The binder covers a surface formed by an acidic, leucine-bearing loop and a strand near the C terminus of the target, a putative Se/S carrier protein-like domain from Olsenella. The binder is a nanobody, numbered sequentially along its chain. Every structure and binding change described here comes from a computational model, not from measurement.

Target sequence: MAAQMRLVATFVSHFAAMRFRGLCQKAGWEVELMPVPRSLSSSCGTCASYVPGTAEELLPAGAKEDELELVARESKDGFEVVWRHEG

Starting nanobody: QVQLVESGGGVVQTGDSLMLSCTVSGHTSNINAMGWFRQTPRKQREFVAAIVIVPDATIYGNSVKGRFTVSRDNAKNMVYLRMNSLKPEDTAVYFCAVARLIRGPARNEEAYDYWGQGTQVTVSS

Modelled complex:
């Protein structure tokens, strides 16, 4: 069985991080806002650590691409960026 | 802009196989999901199958699981749907869809950003 992963999302603003947390909470997903890890760059110092509800999902319904900077997967070697906003 | 063109539709007999293709063109970088939906004139669009690139997953609708296979060719920007053991109830217009960043379940049509015009599949009894 594939294990669900803990992901980290970074945001263009603190407001975007708070909105994202709300979306995860609405979906019933585990989520916590925390300081951005040193190994990731971000426009704001707050990121979301979260676990999607299924192994098939990446972001909660209602997420907006222009509010996100990146999504990374936690691994044994730190963080692996799995999606990054273009442009 | 992303443009999608489905092909491979046609008229076949019950029990036949058919492969649909979807050519994805335009600004195709950073596509995270590719899916197939189908619709008859009097019903809402039904989820058929999807590939989500991250997390790496392949999803099928219950009515087609075991009979249909979705696949992709990254180098050619192509998405395929191989349909085996076709039945009259598979008769529909089949649509290809893609999303740059999937949000929520891939089964939901709202998760997808771009859609093709569709290709007709008709399965005779």
């Amino acid at each position: 069985m594939a294990a669900q992963m803990r992901l980290v999302a970074t945001f263009v603003s603190h407001f975007a991080a708070m909105r994202f947390r709300g979306l995860c909470q609405k979906a019933g997903w585990e989520v916590e806002l925390m300081p951005v890890p040193r190994s990731l760059s971000s426009s704001c110092g707050t990121c979301a650590s979260y676990v999607p509800g299924t192994a098939e999902e990446l972001l909660p319904a209602g997420a907006k691409e222009d509010e996100l900077e990146l999504v990374a997967r936690e691994s044994k070697d730190g963080f692996e960026v799995v999606w990054r906003h273009e442009g | 802009q992303v443009q999608l063109v489905e092909s491979g539709g046609g008229v076949v007999q019950t029990g036949d196989s058919l492969m649909l293709s979807c050519t994805v063109s335009g600004h195709t970088s950073n596509i995270n999901a590719m899916g197939w939906f189908r619709q008859t004139p009097r019903k809402q669009r039904e989820f058929v199958a999807a590939i989500v690139i991250v997390p790496d997953a392949t999803i099928y609708g219950n009515s087609v699981k075991g009979r249909f296979t979705v696949s992709r060719d990254n180098a050619k920007n192509m998405v395929y749907l191989r349909m085996n053991s076709l039945k009259p109830e598979d008769t529909a217009v089949y649509f290809c869809a893609v999303a740059r960043l999937i949000r929520g379940p891939a089964r939901n049509e709202e998760a997808y950003d771009y859609w093709g015009q569709g290709t007709q599949v008709t399965v005779s009894s």

At the start, the binder's CDR1 meets target Glu86, while CDR2 lies against Val82 and the loop from Ala55 to Leu58. CDR3 reaches target Glu57, Leu59, Ala63, Glu65 and Trp83. Each design is built on, and compared with, the best one so far, called the working design.

With V54I in CDR2, the binder is predicted to bind about as well as before. Valine and isoleucine both rest against target Val82, so the extra methylene appears to add little. Val54 stays.

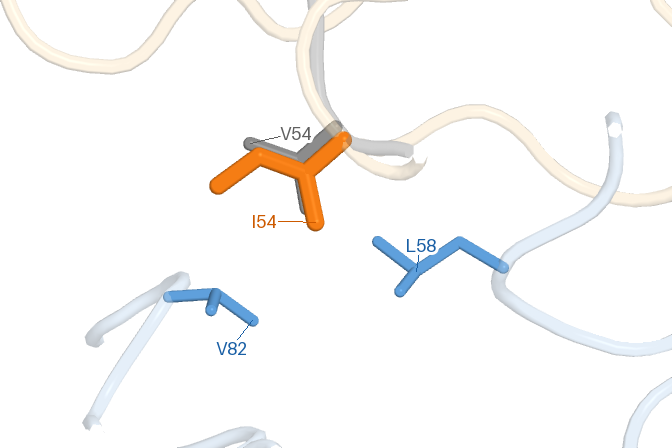
V54I beside target Leu58 and Val82, with the old side chain in gray, the new one in orange and target residues in blue. Here and below, any dashes link polar atoms that lie close in one sampled model; some don't hold up in repeat predictions, and the text doesn't count them.

According to the structural model, combining L101M, R103L and G104S in CDR3 decreases binding. Before the changes, Leu101 contacts target Leu59, Glu65 and Trp83, Arg103 contacts Leu59 and Ala63, and Gly104 makes a backbone hydrogen bond with Leu59. The variant cannot be placed reliably on the target, leaving the cause open, and it is dropped.

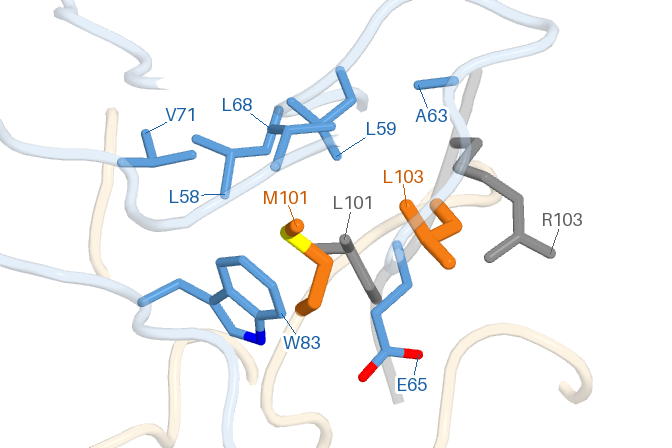
L101M and R103L with target Leu59, Ala63, Glu65 and Trp83.

Provided V52G is present in CDR2, the binder's predicted hold on the target stays about the same. Val52 only grazes target Glu56, so it may have little to lose, although the glycine variant's position on the target is uncertain. The change is not kept.

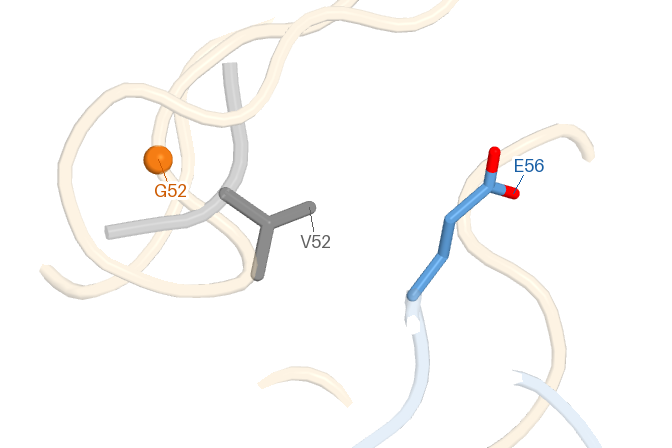
V52G near target Glu56.

If P55F and I102L are tested together, they are expected to come out far ahead of the working design. In CDR2, Pro55 lies along target Ala55 to Leu58, whereas Phe55 retains Ala55 and reaches Met5. In CDR3, Ile102 just brushes target Leu59, whereas Leu102 sits against Glu57 and Leu58 and forms a backbone hydrogen bond with Leu59. Both plausibly bury more nonpolar surface, and their contributions cannot be separated. The pair enters the working design.

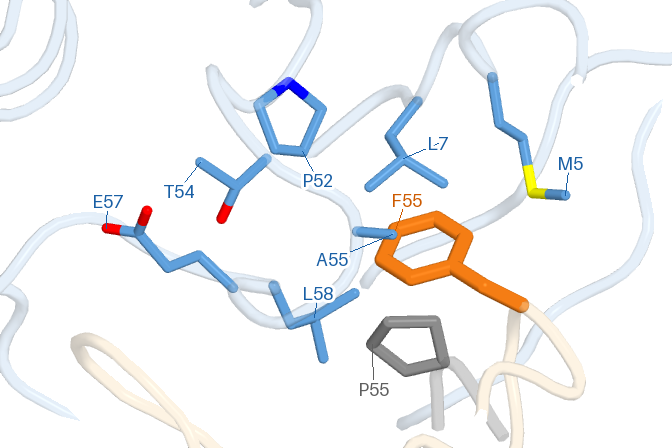
P55F among target Met5, Leu7, Pro52 and Ala55.

As for L102M, the binder ends up with better predicted binding. Met102 retains target Leu58 but gives up the Glu57 contact and the bond to Leu59. Elsewhere, binder Asn32 settles against target Val82 and binder Val54 trades a hydrogen bond to Arg73 for packing, while binder Arg103 loses its contacts. The flexible methionine may let the loops seat better, though the contacts alone do not show why. Met102 is carried forward.

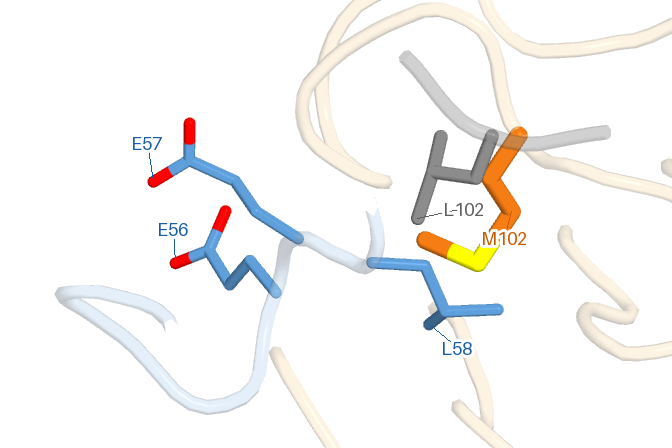
L102M beside target Glu56, Glu57 and Leu58.

The model indicates that R100I with L101Y, both in CDR3, sharply decreases binding. Tyr101 keeps the leucine's partners, target Leu59, Glu65 and Trp83, and position 100 touches the target only lightly in either form. However, binder Ser29 and Asn30 lose their hydrogen bonds to target Glu86. Removing a positive charge near this acidic surface may also contribute. Neither change is retained.

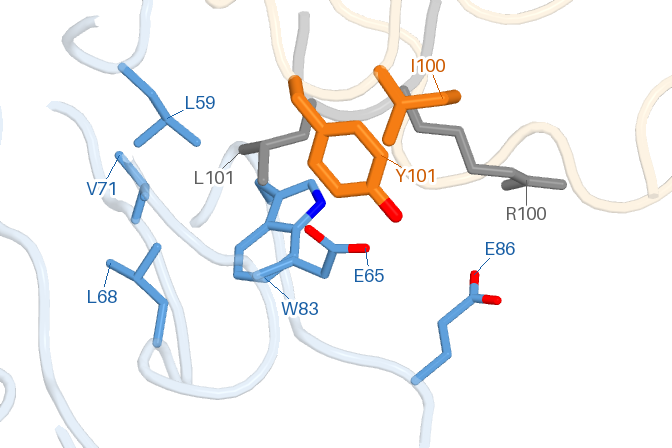
L101Y and R100I with target Leu59, Glu65, Trp83 and Glu86.

With D113N in place near the end of CDR3, the hold is predicted to loosen greatly. Neither residue makes a lasting target contact. Binder Asn32 leaves target Val82 and binder Met102 picks up Glu57, which hardly explains so large an effect. Asp113 may support the shape of the loop, and it is kept.

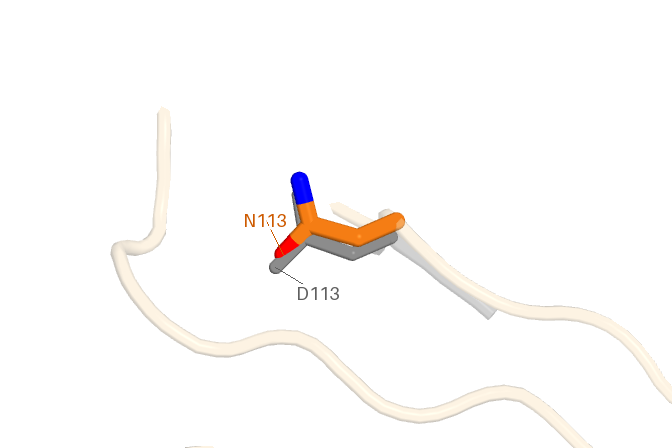
D113N, with no target residue close enough to be drawn.

A design carrying R103H, P105R and A106V in CDR3 should, by prediction, come out ahead of the working design. Position 103 has no persistent contact before or after. Pro105 only leans on target Glu57, whereas Arg105 forms a salt bridge with it and also touches Glu56. Val106 preserves the alanine's backbone hydrogen bond with target Glu56 and adds packing there. Binder Arg100 gains a salt bridge with target Glu65, and binder Leu101 moves from Leu59, Glu65 and Trp83 to Glu57 and Leu58. Charge pairing is a plausible reason, but no single change is isolated. All three join the working design.

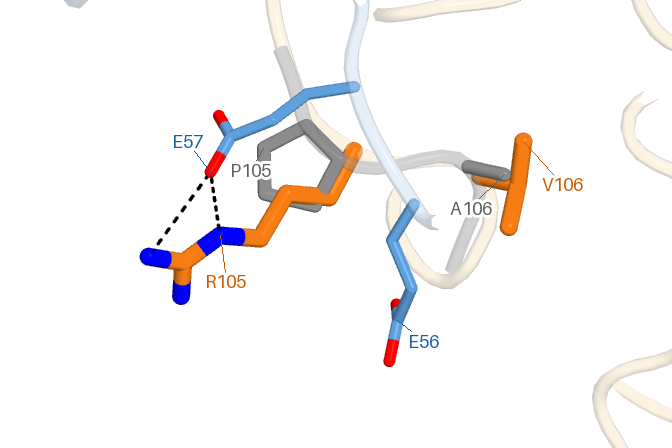
P105R and A106V beside target Glu56 and Glu57.

As for F55S with V106H, the binder ends up with much worse predicted binding. Phe55 by now contacts target Met5, Leu7, Pro52 and Ala55, while the small, polar serine keeps only Met5 and a hydrogen bond to the Ala55 backbone. His106 bonds to the backbone of target Glu56 but lacks the valine's packing. The binder also shifts, and its Asn32 leaves target Val82. Lost nonpolar contact is a likely cause, and the pair is discarded.

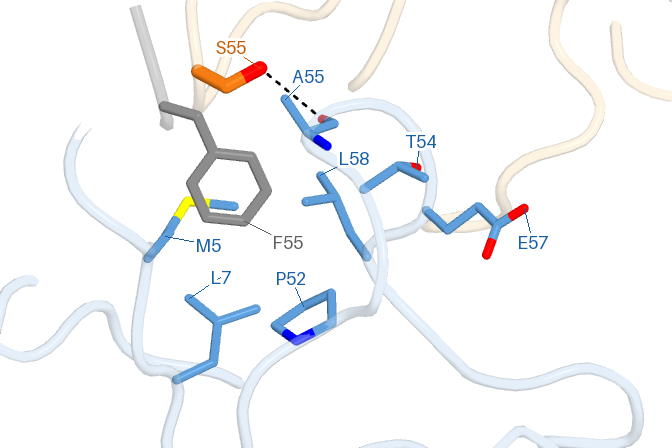
F55S among target Met5, Leu7, Pro52 and Ala55.

According to the model, M102V decreases binding. In the working design Met102 lies against target Leu59 and Trp83, whereas Val102 contacts only Leu58. Binder Leu101 takes over the vacated partners at the cost of target Glu57. A short, branched side chain apparently cannot match the reach of methionine, which stays.

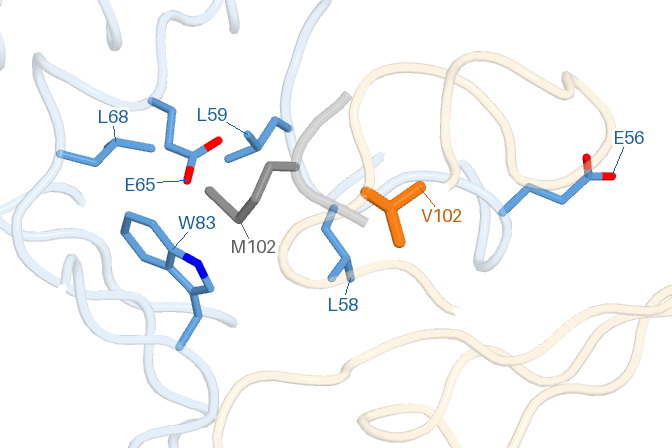
M102V with target Leu58, Leu59 and Trp83.

Provided F55Y and V106A are both present, the hold is expected to loosen considerably. Tyr55 keeps target Met5, Leu7 and Ala55 and bonds to the Glu57 backbone, but loses Pro52. Ala106 makes the same contacts with target Glu56 as valine, while binder Met102 cedes Leu59 and Trp83 to binder Leu101. The hydroxyl may suit the nonpolar patch poorly, though the smaller side chain at 106 could also matter. Both changes are set aside.

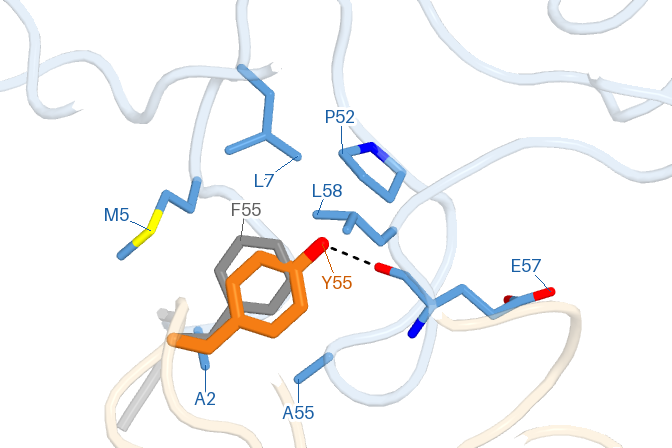
F55Y with target Met5, Leu7, Pro52, Ala55 and Glu57.

If A57I, L101K and G104N are tested together, they are predicted to fall behind the working design. In CDR2, Ile57 firms up a faint contact with target Ala55, and in CDR3, Asn104 remains as peripheral as the glycine. Lys101 gives up the leucine's packing on target Glu57 and Leu58 and only skims Glu65 and Trp83. CDR1 also loses contacts with target Val82 and Glu86. These losses seem to outweigh a new salt bridge from binder Arg100 to Glu86, and the working design stands.

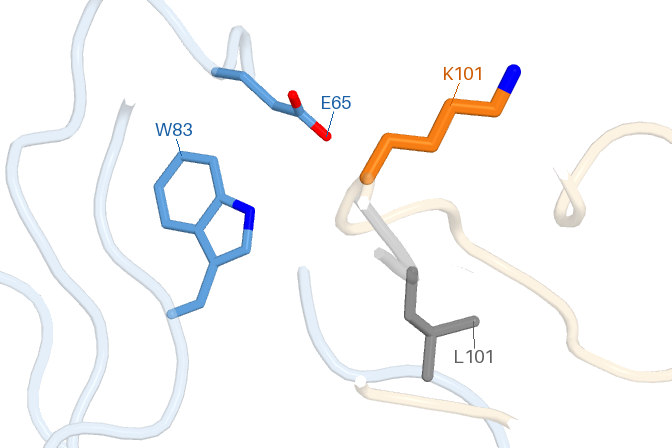
L101K near target Glu65 and Trp83, with the old binder laid onto the new pose.

As for M102S, G104S and A111S, all in CDR3, the binder ends up binding far worse in the model. Ser102 loses the methionine's contacts with target Leu59 and Trp83 and merely grazes Glu65. Position 104 stays marginal, position 111 stays off the interface, and binder Arg100 switches its salt bridge from target Glu65 to Glu86. The missing hydrophobic side chain at 102 is the most evident explanation, though it is not isolated here. None of the three is kept.

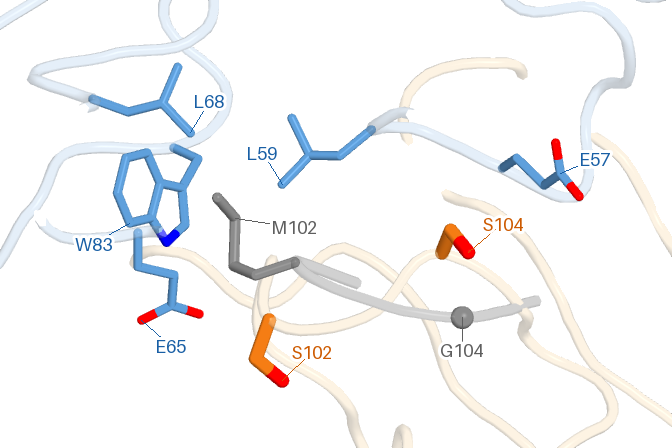
M102S and G104S with target Glu57, Leu59, Glu65 and Trp83.

The structural model suggests that N30V, V54T and F55Y together greatly decrease binding. In the working design, Asn30 of CDR1 rests on target Trp83 and bonds to the Arg84 backbone, which a valine side chain cannot do. The other changes put hydroxyls where Val54 meets target Arg73 and Val82 and where Phe55 meets the Met5 patch. No dependable placement emerges to distinguish these possible causes, and the design is dropped.

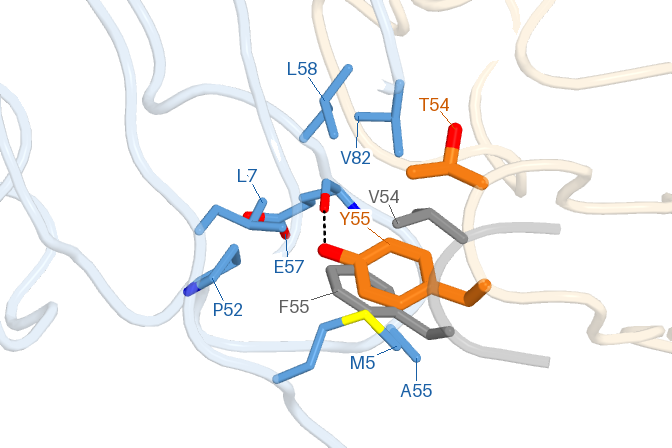
F55Y and V54T with target Met5, Leu7, Pro52, Ala55 and Val82.

With V54T and F55W present, the predicted hold loosens. Thr54 keeps target Val82 but exchanges Arg73 for Leu58. Trp55 keeps target Met5, Leu7 and Ala55 and adds Leu58 and Arg73, but loses Pro52, while binder Met102 leaves Leu59 and Trp83. The wider ring or the polar threonine may disturb the fit. Neither is carried forward.

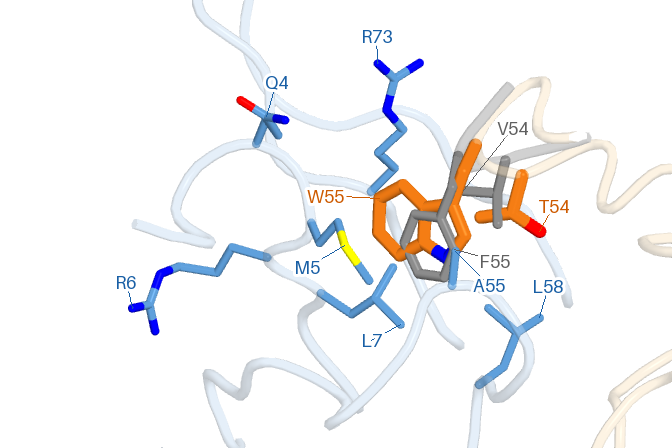
F55W and V54T with target Met5, Leu7, Ala55, Leu58 and Arg73.

A design combining V54I and M102S is expected to come out far behind the working design. Ile54 keeps target Arg73 and Val82 and adds Leu7, Leu58 and a backbone hydrogen bond to Arg73. Ser102, unlike methionine, makes only glancing contact with the target loop and none with Trp83. Since V54I alone is neutral in the starting design, the serine is the likelier cause. The pair is not kept.

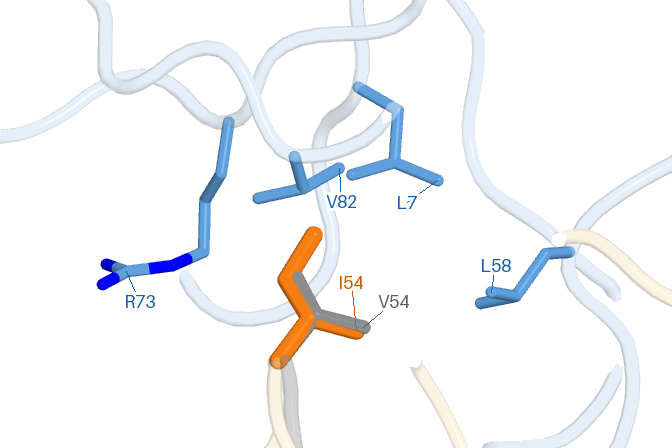
V54I among target Leu7, Leu58, Arg73 and Val82.

As for L101F with R105L, the binder ends up with weaker predicted binding. Phe101 leaves target Glu57 and Leu58 for Leu59, Ala63, Lys64, Glu65 and Trp83, and binder Met102 loses its place on Leu59 and Trp83. Leu105 still touches target Glu57 but cannot form the arginine's salt bridge. Either loss could offset the ring's broader contact, and the working design is unchanged.

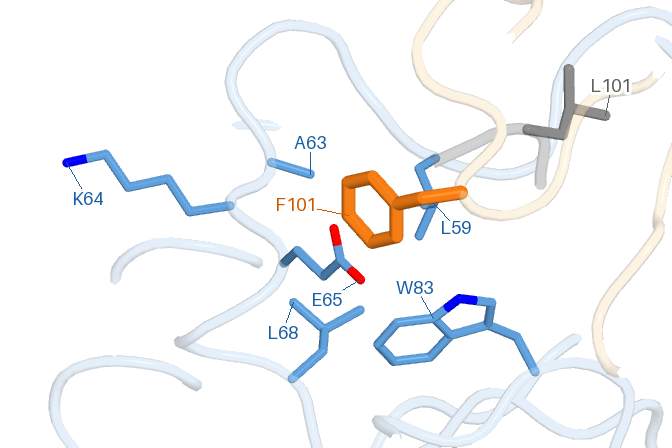
L101F with target Leu59, Ala63, Lys64, Glu65 and Trp83, the old binder laid onto the new pose.

According to the model, V54Y with F55I strongly decreases binding. The changes put a large ring where Val54 meets target Arg73 and Val82, and remove the ring that covers Met5, Leu7, Pro52 and Ala55. Crowding and lost packing are both conceivable, but the modelled complex is too uncertain to tell. The design is discarded.

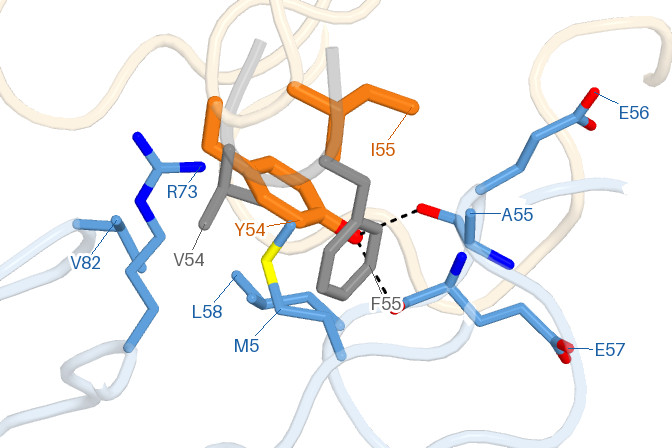
V54Y and F55I with target Met5, Ala55, Arg73 and Val82.

Provided N32W, R100S and R107H are all present, the predicted hold remains about the same. In CDR1, Trp32 trades the asparagine's hydrogen bond and packing at target Val82 for Glu57 and Leu58, which binder Leu101 vacates. In CDR3, Ser100 replaces the salt bridge to target Glu65 with a backbone hydrogen bond to Trp83, and His107 hydrogen bonds to Glu56 in place of another salt bridge. Gains and losses appear to cancel, and the changes are not adopted.

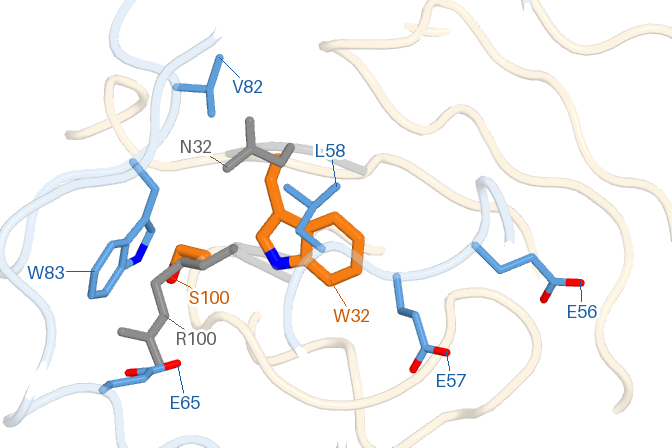
N32W and R100S with target Glu57, Leu58, Glu65, Val82 and Trp83.

The best design overall carries P55F, I102M, R103H, P105R and A106V. It is predicted to bind far better than the starting nanobody, and its interface is modelled with confidence.

Final nanobody: QVQLVESGGGVVQTGDSLMLSCTVSGHTSNINAMGWFRQTPRKQREFVAAIVIVFDATIYGNSVKGRFTVSRDNAKNMVYLRMNSLKPEDTAVYFCAVARLMHGRVRNEEAYDYWGQGTQVTVSS

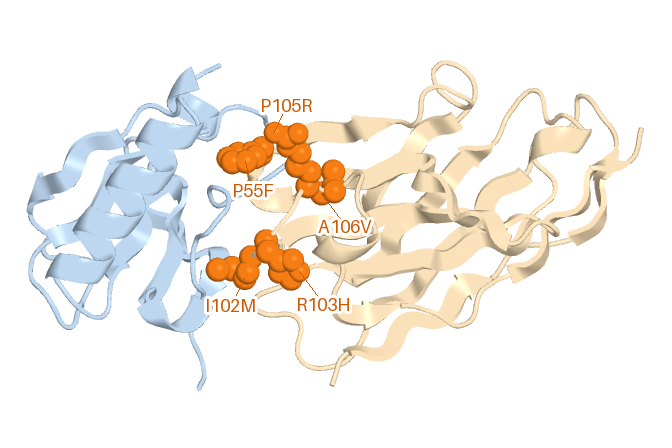
The final complex, with the target in pale blue, the binder in pale orange and side chains that differ from the start as orange spheres.

The predictions favor two hydrophobic anchors on this target. One is phenylalanine at binder position 55, covering target Met5, Leu7, Pro52 and Ala55. Designs with serine, isoleucine, tyrosine or tryptophan there all fare worse, although each carries other changes. The second is a long, flexible, nonpolar side chain at binder position 102, against target Leu59 and Trp83, where methionine outperforms leucine and valine in direct comparisons. Beside these anchors, the model favors modest aliphatic residues: valine or isoleucine at 54 against target Val82, and leucine at 101 against Glu57 and Leu58.

Around this core, the favored design meets the target's glutamates with binder Arg105 on Glu57, Arg107 on Glu56 and Arg100 on Glu65, though the last two can be replaced without predicted loss in a design that also carries Trp32. Binder Val106 makes a backbone hydrogen bond with target Glu56, and polar CDR1 residues bond to Val82, Arg84 and Glu86. The predictions argue against shortening either anchor or making it polar, against designs with an aromatic ring at 101, and against exchanging binder Asp113 for asparagine, even though it lies off the interface.